Recognition of a helical surface on a Rhodococcus protein by an antibody Fv

A helix face made of glycine, alanine, serine and threonine offers little to grip: its side chains are short, and its polar groups must give up water to accept a partner. Such a surface, flanked by arginines, was the site presented to an antibody Fv by a possible transcriptional regulator from Rhodococcus. All structures and binding effects here were computed, and none was measured.

Target: MTRRKCHGHTLGRTSIGFDATAAATIREHRLEACRQAMVAPRNTPRSLTDIATQFGFVDLSVFSGAFTATHGISPSRYREQHR

Starting Fv: VH: EVQLVESGGGLVQPGGSLRLSCAASGYTFDYYDMNWVRQAPGKGLEWVGMIFPSLNVIRYNQKFKDRFTISVDKSKNTLYLQMNSLRAEDTAVYYCARNDWDGDIISKVYWGQGTLVTVSS VL: DIQMTQSPSSLSASVGDRVTITCRASKTIYSDLAWYQQKPGKAPKLLIYSASSLQSGVPSRFSGSGSGTDFTLTISSLQPEDFATYYCQQFDNFPYTFGQGTKVEIK

Predicted structure:
């Protein structure tokens, strides 16, 4: 089977509250995955665009807004300060 | 077309409360920085705070953190500013603004026309 | 908080003059600076973003320069419609602070 693509965040029979929590958790995990990829030492140098799109952001602009709101500084500044 | 329309301003007594609204249209509300900026009569611009709606992440100018609350209603594409314990120095035109990112640079800002709040006895 | 200091606070100039306004940040903001024009009763209008990039529809007589802590807005030949108040704003870190403004008046 398995038609689980839309089931990655399902915890059995979910309520609206569980769906909202699961969606928020997925967004937080994607952002954290990008952060880790951005500061990873010497793993294939990659553009911020490639990192953002790999982890499910539509484009760098959407990622940058989300990242900056969360971390207080832009992705490129964050990477510069942490490498 | 992107439009931002503020409302809810008016005359309020010191110590009072007021909720401002910013109705947004012409775009998907979830993915843009939404900001409040104020300007006292004859004075400069002052950043109040922002929200990123899809993450519900809120940042405040620390000056306002204890008295002002930013929130959104995504179903109405509306940004709110709840202002409590108002003082005379809170008299200002309040603007909402949307920051647009081009890559990791803010390259455009859309502004509403503002709503006047007057705090006077 | 990053403090933004504009200079001068006001100036008087004639049509055709070259006008220079400065903005200084209390910490490096790299190039994360915008310039706005505001006329009475109106919302601010973005002129320059990223220190030196001209916004679409803004006349080429406006230019921005600088990086780090010191930034300049230049109007190469002042026009009647340029009499306004100008603000800088930094986008490097929260809170996104503005300069106090520079009023450009007719001489």
């Amino acid at each position: 089977m398995t038609r689980r693509k839309c089931h990655g965040h399902t915890l059995g029979r979910t309520s609206i509250g569980f769906d909202a929590t699961a969606a928020a958790t997925i967004r937080e995990h994607r952002l954290e995955a990008c952060r880790q990829a951005m500061v990873a030492p010497r793993n294939t140098p990659r553009s911020l665009t490639d990192i953002a799109t790999q982890f499910g952001f539509v484009d760098l602009s959407v990622f940058s807004g989300a990242f900056t709101a969360t971390h207080g500084i832009s992705p490129s500044r964050y990477r510069e300060q942490h490498r | 077309e992107v439009q931002l329309v503020e409302s809810g301003g008016g005359l309020v007594q010191p110590g009072g409360s007021l909720r401002l609204s910013c109705a947004a249209s012409g775009y998907t509300f979830d993915y843009y920085d939404m900001n409040w900026v104020r300007q006292a009569p004859g004075k400069g611009l002052e950043w109040v705070g922002m929200i990123f709606p899809s993450l519900n992440v809120i940042r405040y100018n620390q000056k306002f953190k204890d008295r002002f609350t930013i929130s959104v209603d995504k179903s109405k594409n509306t940004l709110y500013l709840q202002m409590n314990s108002l003082r005379a120095e809170d008299t200002a035109v309040y603007y909402c603004a949307r920051n647009d990112w081009d890559g990791d640079i803010i390259s455009k800002v859309y502004w509403g026309q503002g709503t006047l709040v007057t705090v006077s006895s | 908080d990053i403090q933004m200091t504009q200079s001068p606070s006001s100036l008087s100039a004639s049509v055709g003059d070259r006008v220079t306004i400065t903005c200084r940040a209390s910490k490096t903001i790299y190039s994360d600076l915008a310039w706005y024009q505001q006329k009475p009763g109106k919302a601010p209008k973005l002129l320059i973003y990223s220190a030196s990039s001209l916004q679409s529809g803004v006349p080429s007589r406006f230019s921005g320069s600088g990086s780090g802590t010191d930034f300049t807005l230049t109007i190469s030949s002042l026009q009647p419609e340029d009499f306004a108040t100008y603000y800088c704003q930094q986008f490097d870190n929260f809170p996104y602070t503005f300069g106090q403004g520079t009023k450009v008046e007719i001489k």

H: and L: mark the antibody's heavy and light chains, and unprefixed residues belong to the target. Numbering is sequential along each chain.

In the starting model, CDR-H2 covered Ala66 and Ala69, CDR-H3 lay along Ser61 to Thr68 and reached Ser76, and the light chain met Gly72 and Arg77. Each candidate was made from the running best, initially this Fv, and compared with it.

1. L:D32I+L:F94Y was predicted to bind worse. L:Asp32 had formed a salt bridge with Arg77, which isoleucine cannot do, and L:Phe94 had rested against Thr68, Ala69 and Gly72. The candidate had no reliable pose, and either the lost charge or the added hydroxyl could have been responsible.

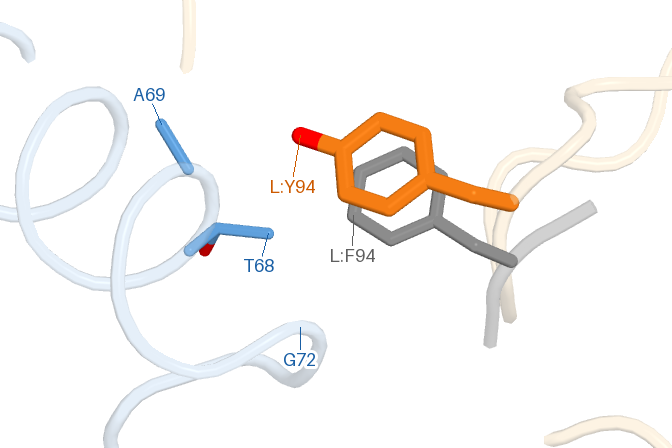
L:F94Y beside Thr68, Ala69 and Gly72, with the old side chain gray, the new one orange and target residues blue. Throughout, dashed lines are the polar contacts of just the one model drawn; the text follows the consensus of the predictions, so the two can differ.

2. With H:F52Y, computed binding went down. H:Phe52 had lain across Gly65, Ala66 and Ala69, whose small size lets a ring approach the helix closely. The hydroxyl may have been hard to accommodate in this background, but its position remained uncertain.

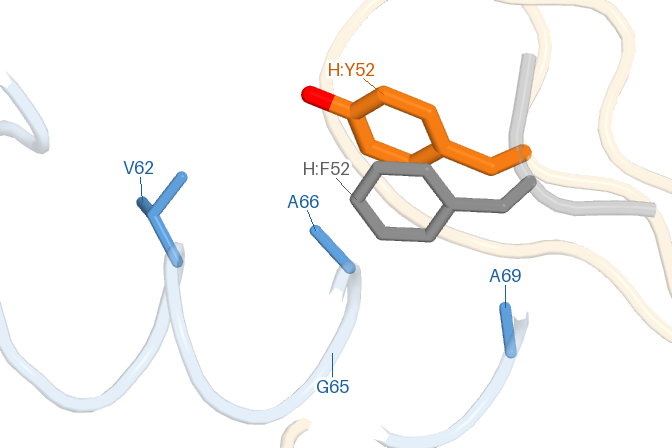
H:F52Y, laid onto the earlier pose, with Val62, Gly65, Ala66 and Ala69.

3. L:D32W was inferior by the score. A bulky neutral ring replaced the carboxylate paired with Arg77, and no dependable complex emerged. Crowding and loss of charge were both plausible causes.

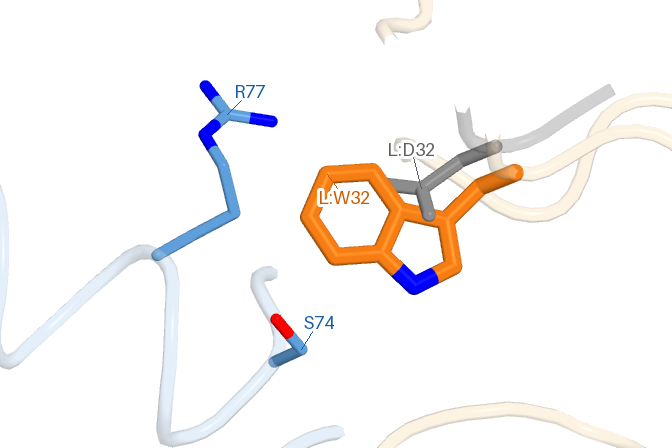
L:D32W near Ser74 and Arg77.

4. H:R59W sent computed binding sharply down. H:Arg59 had donated hydrogen bonds to the backbone of Ala69 and Thr70, near a helix end where carbonyls tend to be available. Tryptophan, whose placement was unresolved, probably lacked the reach and multiple donors to substitute.

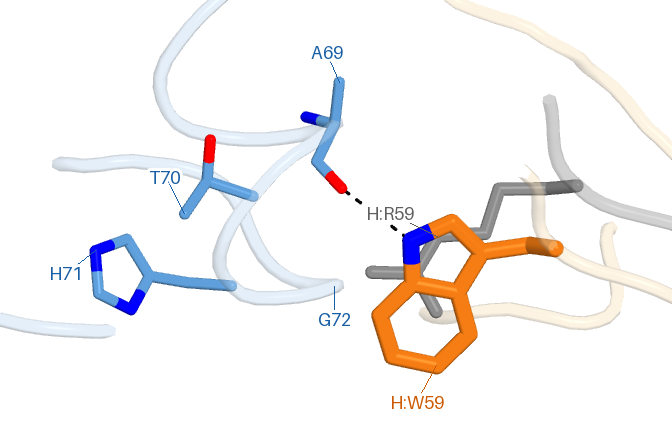
H:R59W with Ala69, Thr70, His71 and Gly72.

5. H:F52P+L:Y30R was predicted to bind far worse, with no settled pose. Proline removed the ring covering Gly65, Ala66 and Ala69, while arginine put a positive charge where L:Tyr30 had leaned on Arg77. Either could have disrupted the interface.

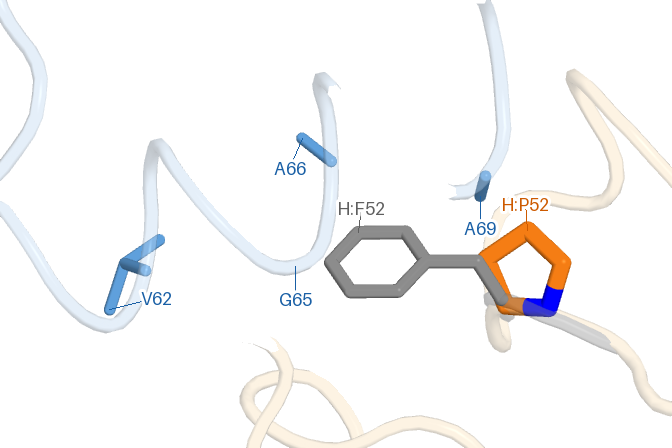
H:F52P, superimposed on the earlier pose, with Val62, Gly65, Ala66 and Ala69.

6. H:I58K+L:N93R was superior by the score and became the running best. Position H:58 made no lasting target contact before or after, and L:Arg93 only grazed Gly72 and Ile73, as the asparagine had. The contacts did not explain the gain.

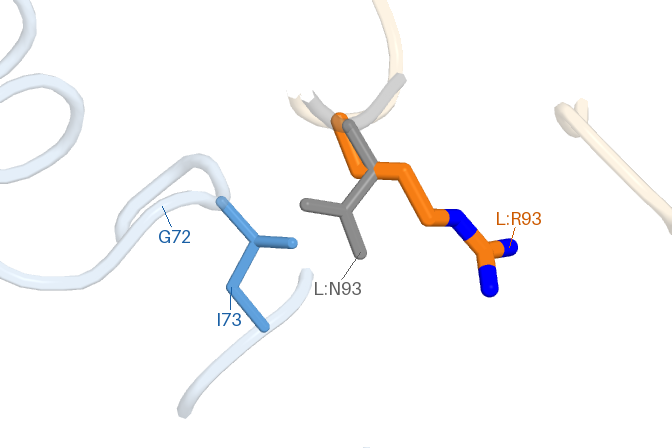
L:N93R near Gly72 and Ile73, with the old binder laid onto the new pose.

7. Computed binding went up with H:D33I, which was kept. The CDR-H1 aspartate had lacked a steady target partner, whereas isoleucine packed against Ala69, now joined by H:Met50. Exchanging a carboxylate for hydrocarbon probably gave the alanine methyl a more suitable nonpolar surrounding.

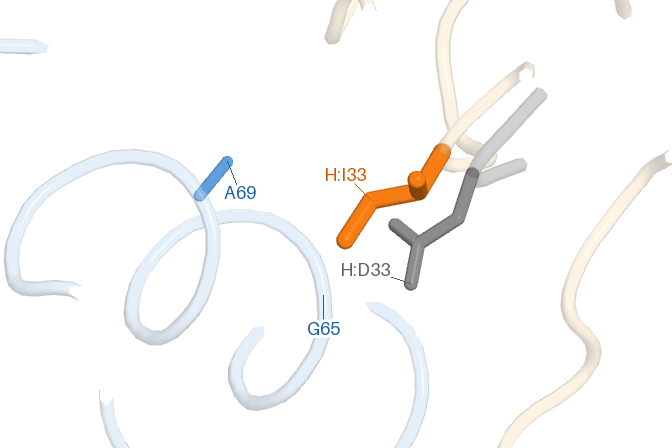
H:D33I beside Gly65 and Ala69.

8. H:V57N+H:W101I was far inferior by the score. H:Val57 had touched Ala69, and H:Trp101 had spread over Ser61, Ser64, Gly65 and Thr68, with a backbone hydrogen bond to Ser61. No trustworthy pose remained. A polar amide may have suited the alanine poorly, and a branched chain may have covered the helix less well than a ring.

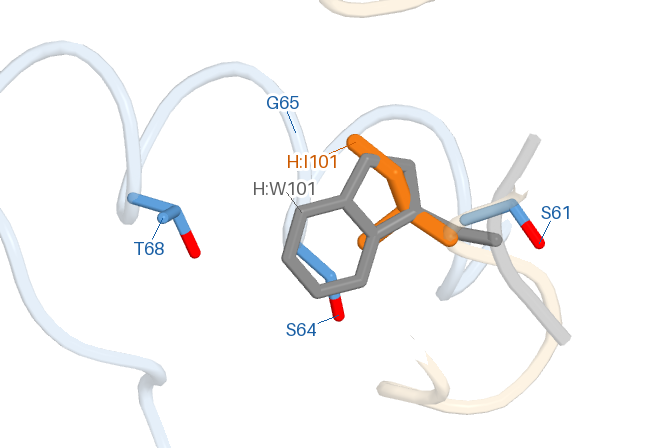
H:W101I with Ser61, Ser64, Gly65 and Thr68.

9. H:F52Y+H:W101F was predicted to bind better, and both changes were carried forward. Each ring retained its predecessor's contacts, and the backbone bond to Ser61 survived, although H:Ile33 lost touch with Ala69. H:F52Y alone had been unfavorable in candidate 2, so the smaller ring at H:101 or the intervening changes may have accommodated it; alternatively, H:Phe101 outweighed its cost.

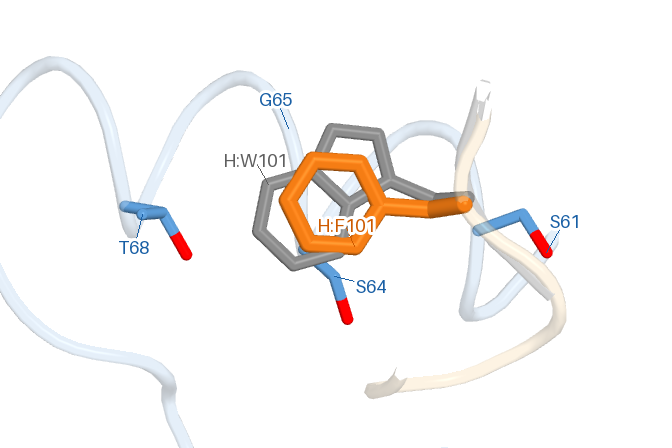
H:W101F with Ser61, Ser64, Gly65 and Thr68.

10. With H:M50F+H:D104L, computed binding went down steeply. H:Phe50 still touched Ala69. H:Leu104 kept contact with Pro75 and reached Leu48 and Leu60, but gave up the aspartate's hydrogen bonds to the backbone and side chain of Ser76. The added nonpolar contact apparently did not repay that loss, though the larger H:Phe50 may also have hurt.

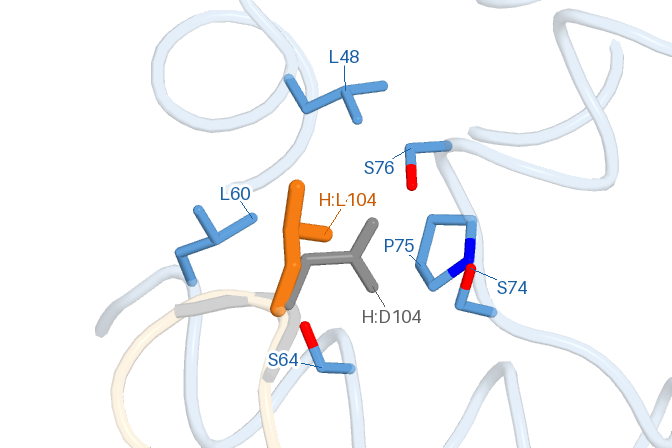
H:D104L among Leu48, Leu60, Pro75 and Ser76.

11. L:Y96E was predicted to bind much worse. L:Tyr96 had only brushed Thr68, so direct contact hardly explained the drop or the absence of a reliable pose. This position commonly lies between the variable domains, where a charge could have unsettled the loops.

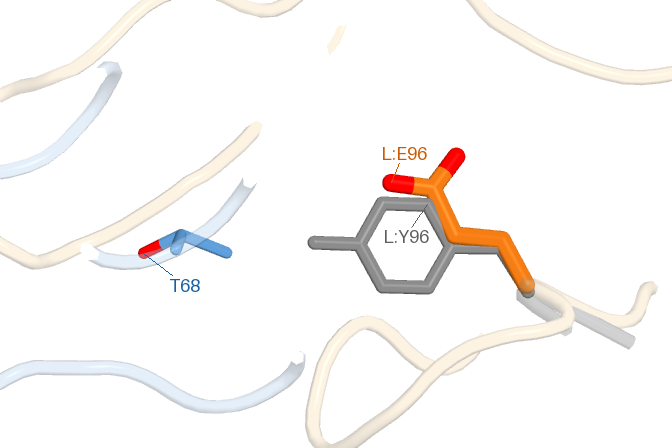
L:Y96E near Thr68.

12. H:S54Q+H:R59M proved greatly inferior by the score. H:Gln54 engaged Arg27 more fully than serine had, through packing and a backbone hydrogen bond, and H:Ile33 regained Ala69. However, H:Met59 lost the bonds to Ala69 and Thr70, and L:Phe94 left Thr68. Together with candidate 4, this suggested that the arginine's donors were hard to replace.

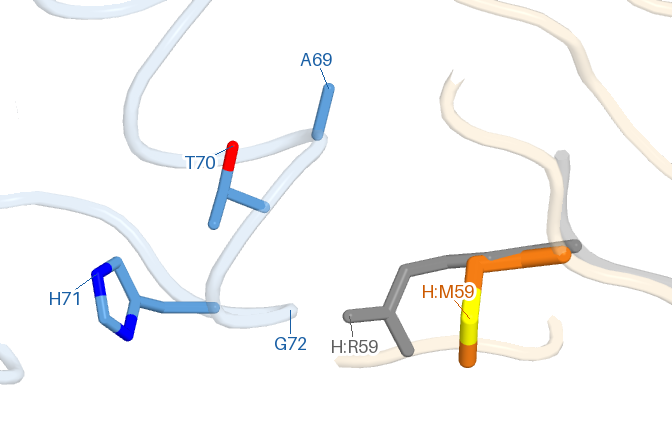
H:R59M with Ala69, Thr70, His71 and Gly72.

13. L:D32E+L:F94R took computed binding far down and left the pose undetermined. The first change lengthened the acid paired with Arg77; the second replaced the ring against Thr68 and Gly72 with a cation. Losing the ring seemed the harsher change, but it was not tested alone.

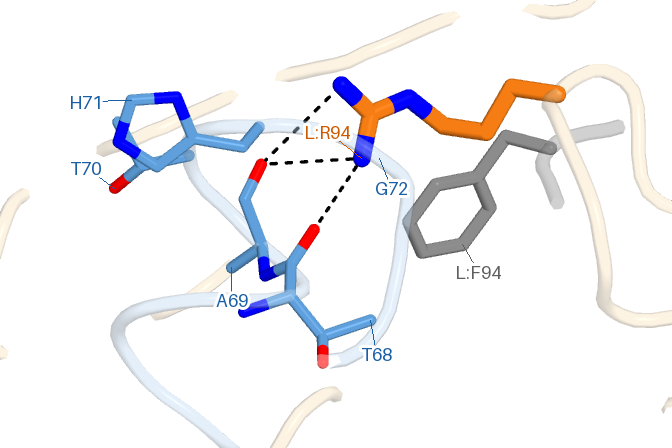
L:F94R beside the stretch from Thr68 to Gly72.

14. H:D104E was predicted to bind better and entered the running best. Glutamate preserved the hydrogen bonds to Ser76 and the contact with Pro75, while adding packing against Leu60 and Ser76. The extra methylene apparently supplied nonpolar contact without sacrificing the carboxylate. Elsewhere, H:Ser54 settled against Arg27, and framework H:Lys74 came near that same positive charge.

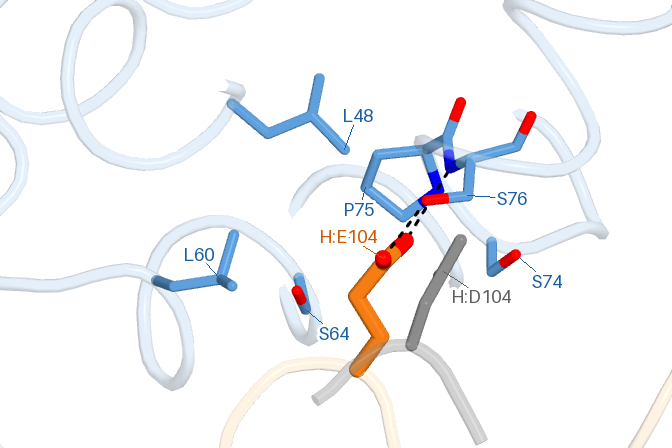
H:D104E among Leu48, Leu60, Pro75 and Ser76.

15. H:F101L+H:E104I was far inferior by the score, and could not be placed with confidence. Aliphatic groups replaced both the ring over Gly65 and the acceptor for Ser76. Hydrophobicity alone seemed insufficient for CDR-H3, though the two losses could not be separated.

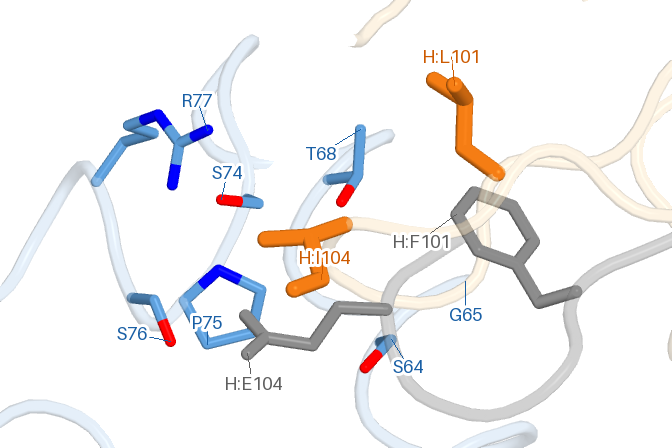
H:F101L+H:E104I, laid onto the earlier pose, with Ser64, Gly65, Thr68, Pro75 and Ser76.

16. Computed binding went down with H:E104H. Histidine still touched Ser76 and bonded to its side chain, but lost the backbone bond and the packing against Leu60 and Pro75. H:Ser54 also ceased to pack against Arg27. A carboxylate probably served the serine's amide and hydroxyl together better than an imidazole could.

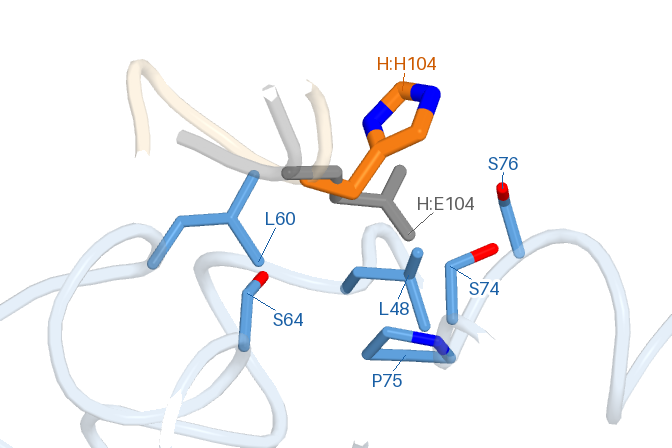
H:E104H among Leu48, Leu60, Pro75 and Ser76.

17. L:D32M left computed binding about the same and was not adopted. By this stage L:Asp32 no longer held its salt bridge to Arg77, and methionine found no stable contact either. The position's importance apparently depended on the rest of the interface.

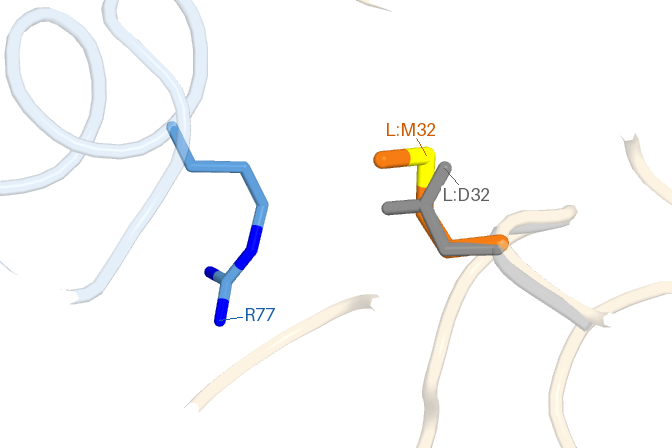
L:D32M near Arg77.

18. H:M50D+H:F101D was predicted to bind far worse, and yielded no credible pose. H:Met50 had contacted Ala69, and H:Phe101 had covered the helix around Gly65. Burying carboxylates on this uncharged patch would probably have cost hydration with little in return.

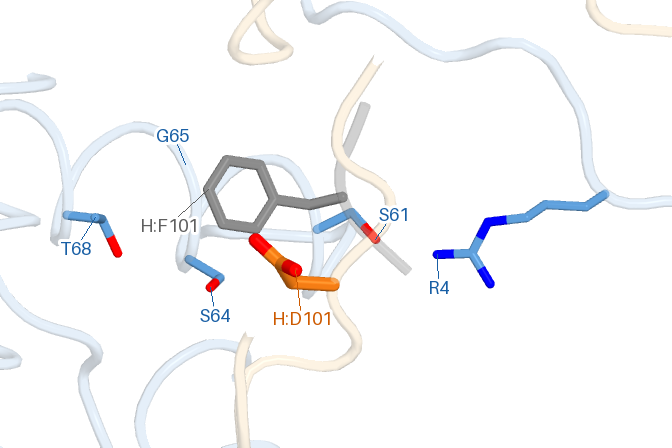
H:F101D with Arg4, Ser61, Ser64, Gly65 and Thr68.

The best design overall was candidate 14, carrying H:D33I+H:F52Y+H:I58K+H:W101F+H:D104E+L:N93R. It was predicted to bind far better than the starting Fv. Its interface was modelled with confidence and included a hydrogen bond from H:Tyr52 to the backbone of Ala66.

Final Fv: VH: EVQLVESGGGLVQPGGSLRLSCAASGYTFDYYIMNWVRQAPGKGLEWVGMIYPSLNVKRYNQKFKDRFTISVDKSKNTLYLQMNSLRAEDTAVYYCARNDFDGEIISKVYWGQGTLVTVSS VL: DIQMTQSPSSLSASVGDRVTITCRASKTIYSDLAWYQQKPGKAPKLLIYSASSLQSGVPSRFSGSGSGTDFTLTISSLQPEDFATYYCQQFDRFPYTFGQGTKVEIK

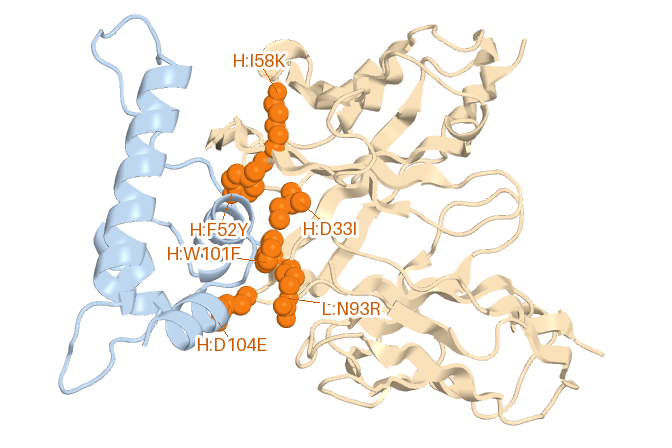
The final complex, with the target pale blue, the binder pale orange and side chains that differ from the start as orange spheres.

The predictions favored aromatic rings against the target's small residues: H:Tyr52 together with H:Phe101 around Gly65, and L:Phe94 at Thr68 and Gly72. Nonpolar side chains at H:33, H:50 and H:57 suited the neighborhood of Ala69. The preferred polar anchors were arginine at H:59, for the backbone of Ala69 and Thr70, and a carboxylate at H:104, ideally glutamate, for Ser76. L:Tyr30 and L:Asp92 remained the partners of Arg77. The predictions argued against trading those anchors for hydrophobic bulk, replacing the central rings with aliphatic or charged groups, or putting an acid in place of L:Tyr96, although the evidence against losing the central rings came from paired changes.